User: The target is a DUF4115 domain-containing protein from Desulfoluna: MTPPETNVSQQAEPPSEARIIPEKKVKEKRRPEKTREGLLLEILSAGKGQVKVSADGSLPKPYAMKQGERISIRAVESFNILLEDKCAVALFYNGRPVEIPGPCGRPVNLWIP

The starting nanobody, numbered sequentially like the target, is: QVQLVESGGGLVQAGGSLRLSCAASGFPLSILVVYWYRQAPGKEREWVAAILGRSDVTEYADSVKGRFTISRDNAKNTVYLQMNSLKPEDTAVYYCYVDRDKSYWGQGTQVTVSA

Modelled complex:
């Protein structure tokens, strides 16, 4: 009954859940601090491009980025990120790199819970 | 066919230097973000440095800023980690990592820094 998820080239796709690049044994012992006093997303760009970011379900804000530009965005609960090319940026969530699904050169929609 | 191979590890005295290499086969590193990670015995694997594709844009973990330098030689399809002013706390297996269509890790190279 449930149709297979088909991520064809077309309409807005549901966001992919981002992963923090895994560390051995970290998952079992690494519970986030209960206080969650703030989430920090850092985006570092290799070149010109646009990134859109929604913090805590807000309206997505576009950022026009240049080579070497770093932006920092704070949230309490989550980020949703639209990337034009995952290989043109590096993402850091609370200081740790974020794994971005999919191939280079394609747009990606990410959710970081 | 897709492979990352680290080399250049070894035993070095505190204060010394080493240069690690990560050579790729089966895909170009020039367009990818390449990361160095390390794992000391009994500890979590931790991120050390990154270099973005198509550029020389770099970023470092706070613990290594000013001492380590990541660089890339696209002609050799190789990324380097120059490690200066080494400390015993830098002792670990060092891994290179790329996030391409999936996660690719090298086998690791041991760095041991004696007091």
């Amino acid at each position: 009954m449930t149709p297979p998820e088909t991520n064809v080239s077309q309409q807005a796709e549901p966001p992919s859940e981002a992963r923090i690049i895994p560390e051995k044994k970290v998952k079992e012992k690494r519970r986030p601090e209960k206080t969650r006093e703030g989430l920090l997303l850092e985006i570092l760009s290799a070149g010109k491009g646009q990134v859109k970011v929604s913090a805590d379900g807000s309206l997505p804000k576009p950022y026009a980025m240049k080579q070497g530009e770093r932006i920092s965005i704070r949230a309490v609960e989550s980020f949703n990120i639209l990337l034009e090319d995952k290989c043109a940026v590096a993402l850091f969530y609370n200081g740790r790199p974020v794994e971005i699904p999919g191939p280079c050169g394609r747009p990606v929609n990410l959710w970081i819970p | 066919q897709v492979q990352l191979v680290e080399s250049g590890g070894g035993l070095v005295q505190a204060g010394g230097s080493l240069r690690l290499s990560c050579a790729a086969s089966g895909f170009p590193l020039s367009i990818l973000v390449v990361y160095w990670y390390r794992q000391a015995p009994g500890k979590e694997r931790e991120w050390v440095a990154a270099i973005l594709g198509r550029s020389d844009v770099t970023e470092y973990a706070d613990s290594v800023k000013g001492r380590f330098t990541i660089s890339r030689d696209n002609a050799k399809n190789t990324v380097y980690l120059q490690m200066n002013s080494l400390k015993p706390e830098d002792t670990a297996v060092y891994y290179c990592y790329v996030d391409r269509d999936k996660s690719y890790w090298g086998q690791g190279t041991q760095v041991t820094v004696s007091a």

Model: All structures and outcomes here are computed, and none has been confirmed by experiment.

User: The first candidate combines V57S and Y97L. Binder Val57 rests against target Leu44 and Gly68, and binder Tyr97 against target Ile21. What happens?

Model: Computed binding goes down sharply, and the starting design remains the baseline. The candidate cannot be placed reliably on the target. Lost hydrophobic contact is a plausible cause, but neither mutation can be singled out.

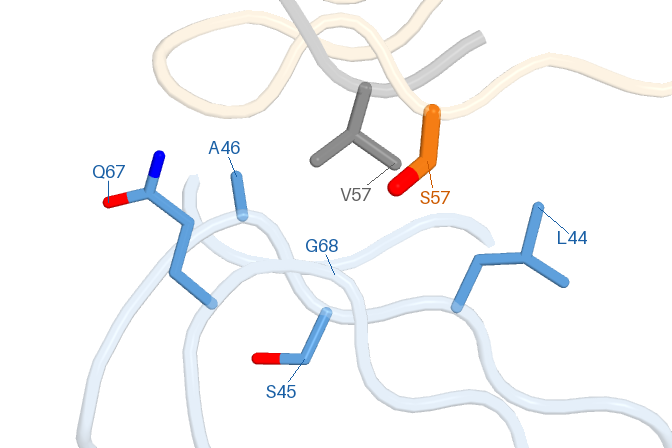
V57S near target Leu44 and Gly68, with the old side chain gray, the new one orange and target residues blue. Each close-up shows one of several predicted models, with close polar atoms joined by dashes; the description keeps to bonds found in a majority of the models.

User: What about E59K? Binder Glu59 forms a salt bridge with target Arg70 and touches Phe92.

Model: It comes out ahead in the prediction and becomes the baseline. Lys59 pairs with target Glu42 and lies against Leu44 and Phe92, while binder Val33 gains contact with target Ala90. The new pairing and packing probably outweigh having the positive Arg70 nearby.

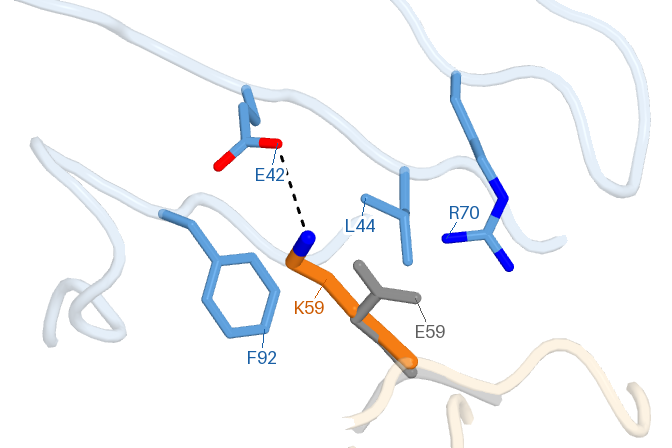
E59K among target Glu42, Leu44, Arg70 and Phe92.

User: Binder Tyr35, in CDR1, sits against target Pro97. How does Y35L fare?

Model: Computed binding goes down, so Tyr35 stays. Leu35 still reaches Pro97, though binder Asp99 loses its packing against target Glu99. A flat aromatic ring may cover the proline better than a branched side chain.

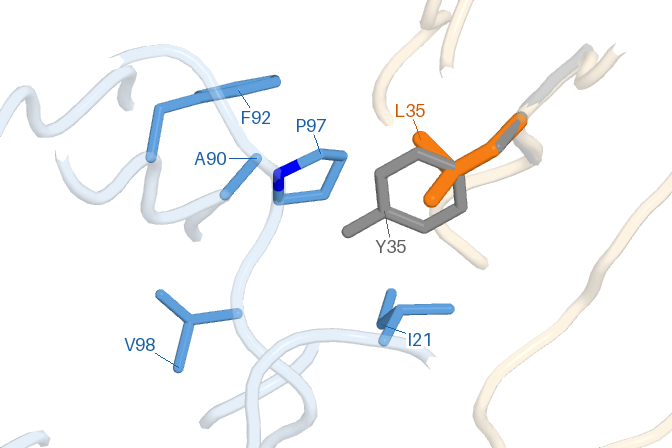
Y35L beside target Pro97 and Phe92.

User: And Y97F, where the binder's tyrosine touches target Ile21?

Model: The prediction is about level, and the baseline stands. Phe97 contacts target Ile21 and Glu99, and binder Asp99 adds a backbone hydrogen bond to target Lys86. The tyrosine's hydroxyl appears dispensable.

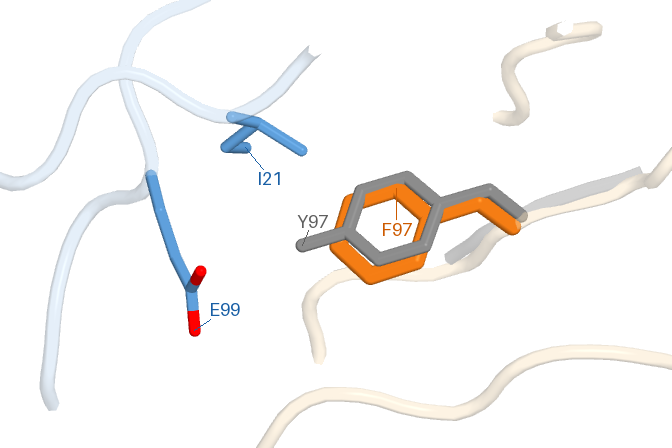
Y97F with target Ile21 and Glu99.

User: In CDR3, binder Asp99 forms a salt bridge with target Lys86, hydrogen-bonds to the Ile100 backbone and lies against Glu99. What does D99N do?

Model: Computed binding goes up, and the mutation joins the baseline. Asn99 hydrogen-bonds to target Lys86 and Glu99. The neutral amide likely relieves repulsion from Glu99 while staying polar, which seems worth more than the salt bridge.

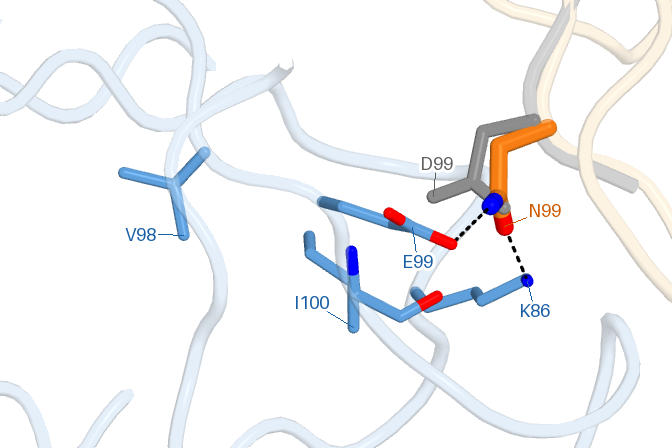
D99N amid target Lys86, Glu99 and Ile100.

User: Binder Leu52, in CDR2, nestles among target Leu44, Ser45, Ala46, Val89 and Ala90. What about L52Y?

Model: This candidate comes out far behind in the prediction and is dropped. No dependable pose emerges, so its contacts are unknown. Tyrosine may be too bulky for a hollow that leucine fits.

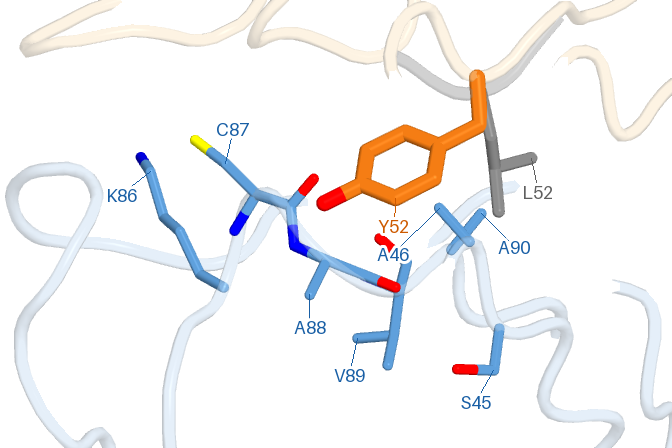
L52Y laid onto the earlier design's pose, near target Ala46, Val89 and Ala90.

User: Binder Ser103 hydrogen-bonds to target Glu99. How does S103Y compare?

Model: It falls behind the baseline in the prediction. Tyr103 leans on target Glu99 and hydrogen-bonds to Arg19, while binder Tyr97 picks up a bond to Glu99. These gains leave the decline unexplained, though serine's own bond may matter.

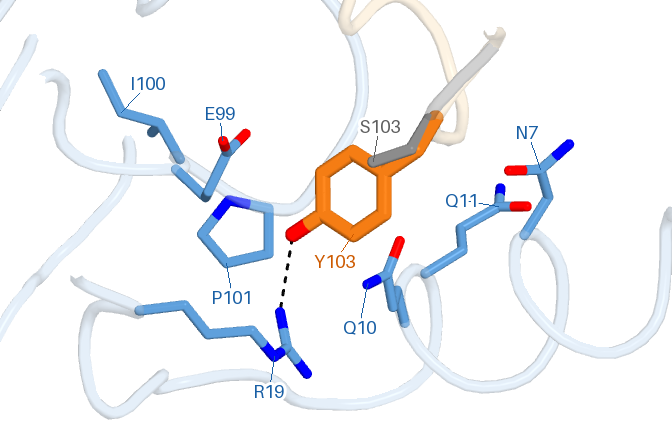
S103Y near target Arg19 and Glu99, with the old binder laid onto the new pose.

User: Binder Gly53 only grazes target Ala46. What comes of G53K?

Model: Computed binding hardly moves, so Gly53 stays. Lys53 forms a salt bridge with target Asp85 and touches Cys87 and Ala88. However, binder Arg54 loses its bridge to Asp85, and binder Ser55 leaves target Ala46 and Gln67, so gains and losses probably cancel.

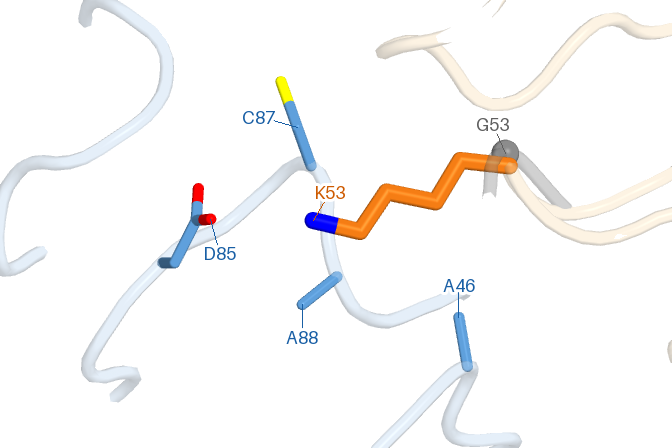
G53K with target Ala46, Asp85, Cys87 and Ala88.

User: What about R54N with K59E? Binder Arg54 pairs with target Asp85, and binder Lys59 with target Glu42 while touching Leu44 and Phe92.

Model: Together they send computed binding down, and neither is kept. Asn54 just brushes target Ala46, and Glu59 returns to target Arg70 and Phe92. Binder Val33, Ser55 and Thr58 also lose contacts. Undoing the earlier lysine gain likely contributes, but the effect of R54N is not isolated.

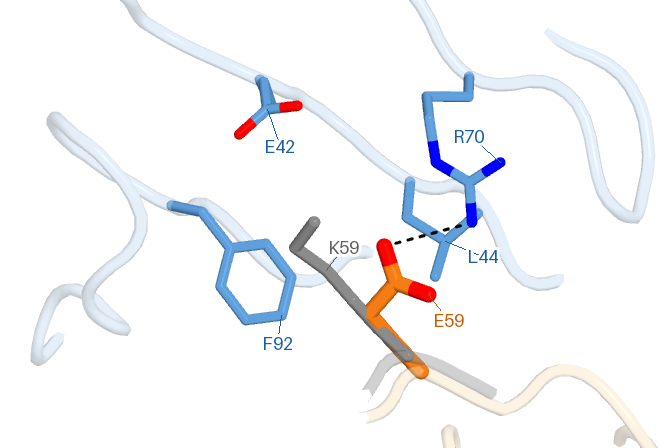
K59E among target Glu42, Leu44, Arg70 and Phe92.

User: Binder Leu52 spans from target Leu44 across to Val89 and Ala90. What does L52V give?

Model: The candidate comes out behind in the prediction, so leucine remains. Val52 keeps target Leu44 and Ala46 but misses Ser45, Val89 and Ala90. Taken with the tyrosine result, this suggests a site sensitive to size, which valine underfills.

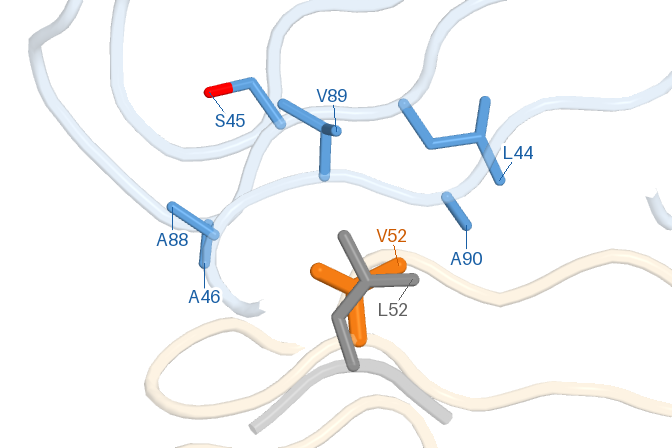
L52V facing target Leu44, Ala46, Val89 and Ala90.

User: Binder Asn99 hydrogen-bonds to target Lys86 and Glu99. How about N99Y?

Model: Computed binding goes down, leaving the baseline unchanged. Tyr99 lies along target Glu99, Ile100 and Pro101, and binder Tyr37 and Arg54 gain contacts with target Pro22 and Cys87, respectively. The added packing apparently cannot replace the amide's hydrogen bonds.

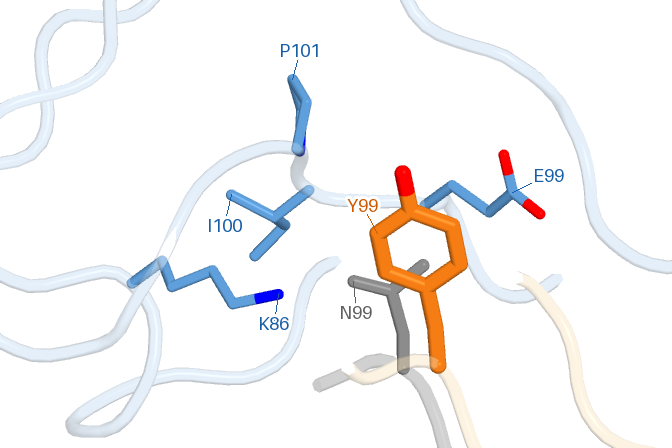
N99Y beside target Lys86, Glu99, Ile100 and Pro101.

User: Suppose G53P and Y97W come together. Binder Gly53 skims target Ala46, and binder Tyr97 meets target Ile21.

Model: The pair comes out ahead in the prediction, and both enter the baseline. Pro53 settles against Ala46, and Trp97 covers target Ile21 and Glu99. Binder Leu32 gains target Cys87, while binder Leu52, Arg54 and Ser55 lose target Val89, Asp85 and Ala46, respectively. Proline may stiffen CDR2 and tryptophan offers a broader face, but the credit cannot be divided.

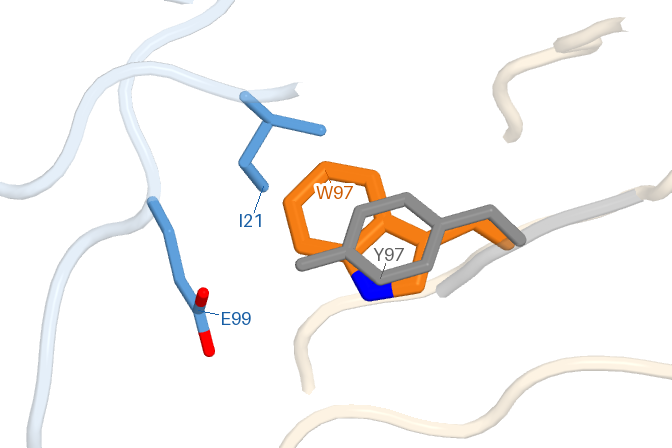
Y97W with target Ile21 and Glu99.

User: What does S103D do to binder Ser103, the hydrogen-bond partner of target Glu99?

Model: It takes computed binding down, so serine stays. Asp103 loses the bond and puts a negative charge beside Glu99, which probably repels it. This mirrors the result of removing the acid at binder position 99.

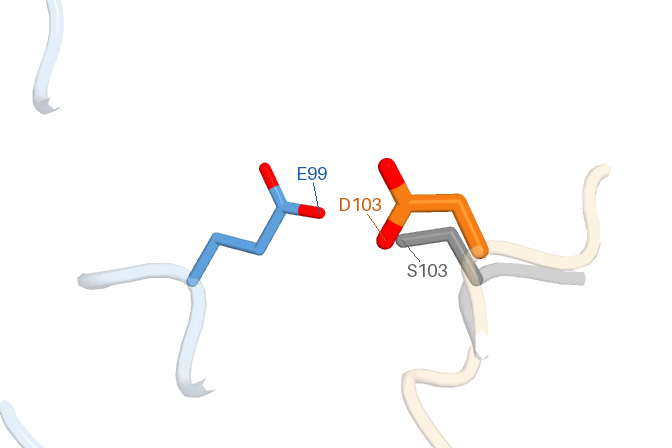
S103D next to target Glu99.

User: Binder Trp97 lies over target Ile21 and Glu99. What follows from W97V?

Model: The prediction puts it behind the baseline. Val97 has no lasting contact with the target, although binder Tyr37 gains target Ile21 and Pro22, and binder Asn99 bonds to target Glu99. Valine seems too short to reach the surface that the aromatic rings cover.

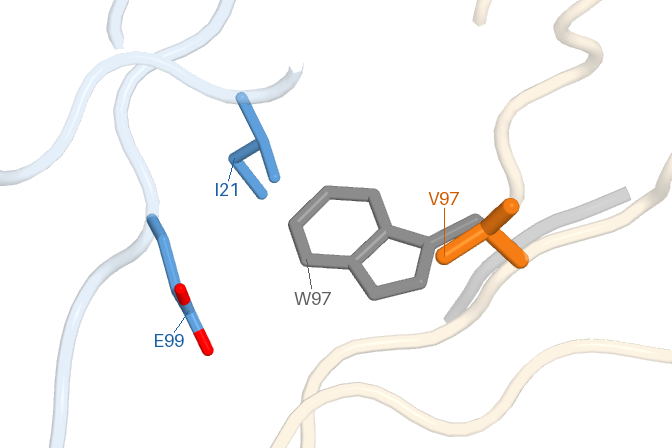
W97V near target Ile21 and Glu99.

User: And Y35S, replacing the binder ring that rests on target Pro97?

Model: Computed binding goes down steeply, and Tyr35 is retained. Ser35 makes no stable target contact and the nanobody shifts, separating binder Leu32, Val57 and Trp97 from target Cys87, Leu44 and Glu99, respectively. Given leucine's milder loss, bulk here probably helps seat the whole binder.

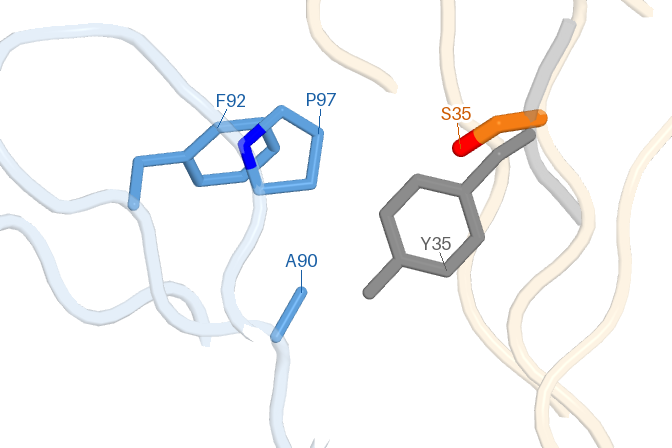
Y35S with target Ala90, Phe92 and Pro97.

User: Binder Asn99 now hydrogen-bonds to target Lys86 and the Ile100 backbone. How does N99L do?

Model: It comes out far behind in the prediction and is set aside. Leu99 touches target Glu99 and Ile100, but its side chain cannot hydrogen-bond. Since leucine is close to asparagine in size, lost polarity is the likely cause.

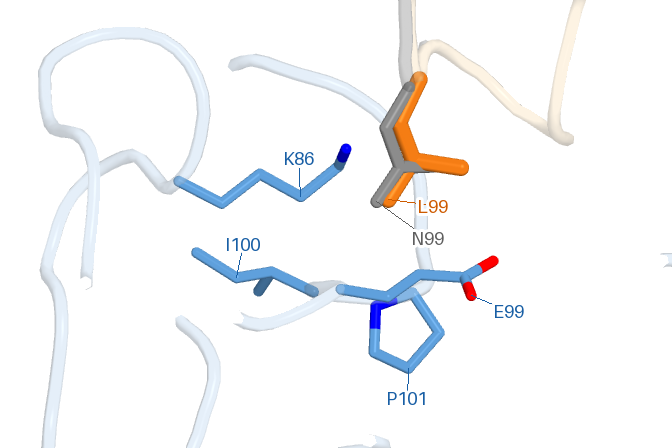
N99L near target Lys86, Glu99 and Ile100, with the old binder laid onto the new pose.

User: Binder Pro53 sits against target Ala46. What about P53M?

Model: Computed binding is essentially unchanged, and the baseline holds. Met53 reaches target Cys87 and Ala88, while binder Leu32, Val33 and Ser55 lose target Cys87, Ala90 and Gln67, respectively. As with lysine here, it looks like an even trade.

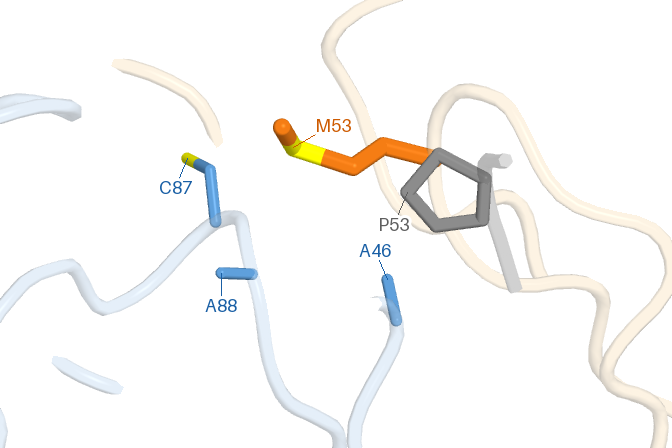
P53M among target Ala46, Cys87 and Ala88.

User: Which design is best overall, and what does this target want from a binder?

Model: The best carries G53P, E59K, Y97W and D99N, and comes out far ahead of the start in the prediction, with a confidently modelled interface.

Its sequence is: QVQLVESGGGLVQAGGSLRLSCAASGFPLSILVVYWYRQAPGKEREWVAAILPRSDVTKYADSVKGRFTISRDNAKNTVYLQMNSLKPEDTAVYYCWVNRDKSYWGQGTQVTVSA

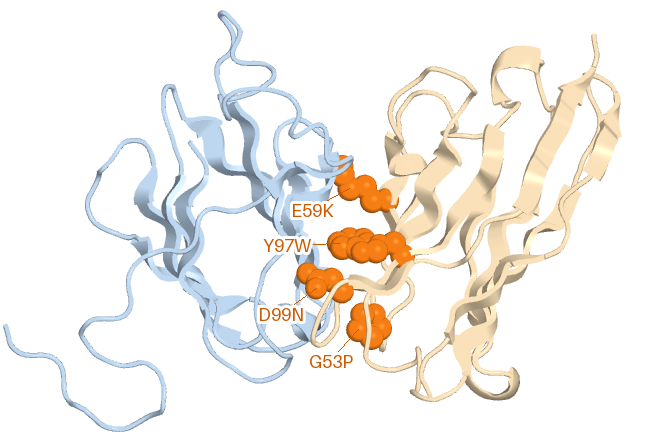
The whole final complex, with the target pale blue, the binder pale orange and the side chains changed by G53P, E59K, Y97W and D99N as orange spheres.

The predictions favor well-fitted hydrophobic contacts: binder Tyr35 on target Pro97, binder Leu52 between target Leu44 and Ala90, and an aromatic ring at binder position 97 over target Ile21. Binder Val57 and the framework's Tyr37, Trp47 and Trp105 add packing, though none is tested alone.

Among polar contacts, they favor binder Lys59 opposite target Glu42, and small, neutral hydrogen-bonding side chains near target Lys86 and Glu99, as binder Asn99 and Ser103 provide. Binder position 53 tolerates varied side chains. The predictions argue against acids beside target Glu99 and, on the binder, against hydrophobic residues at 99, tyrosine at 52 or 103, and shrinking the side chains at 35, 52 or 97.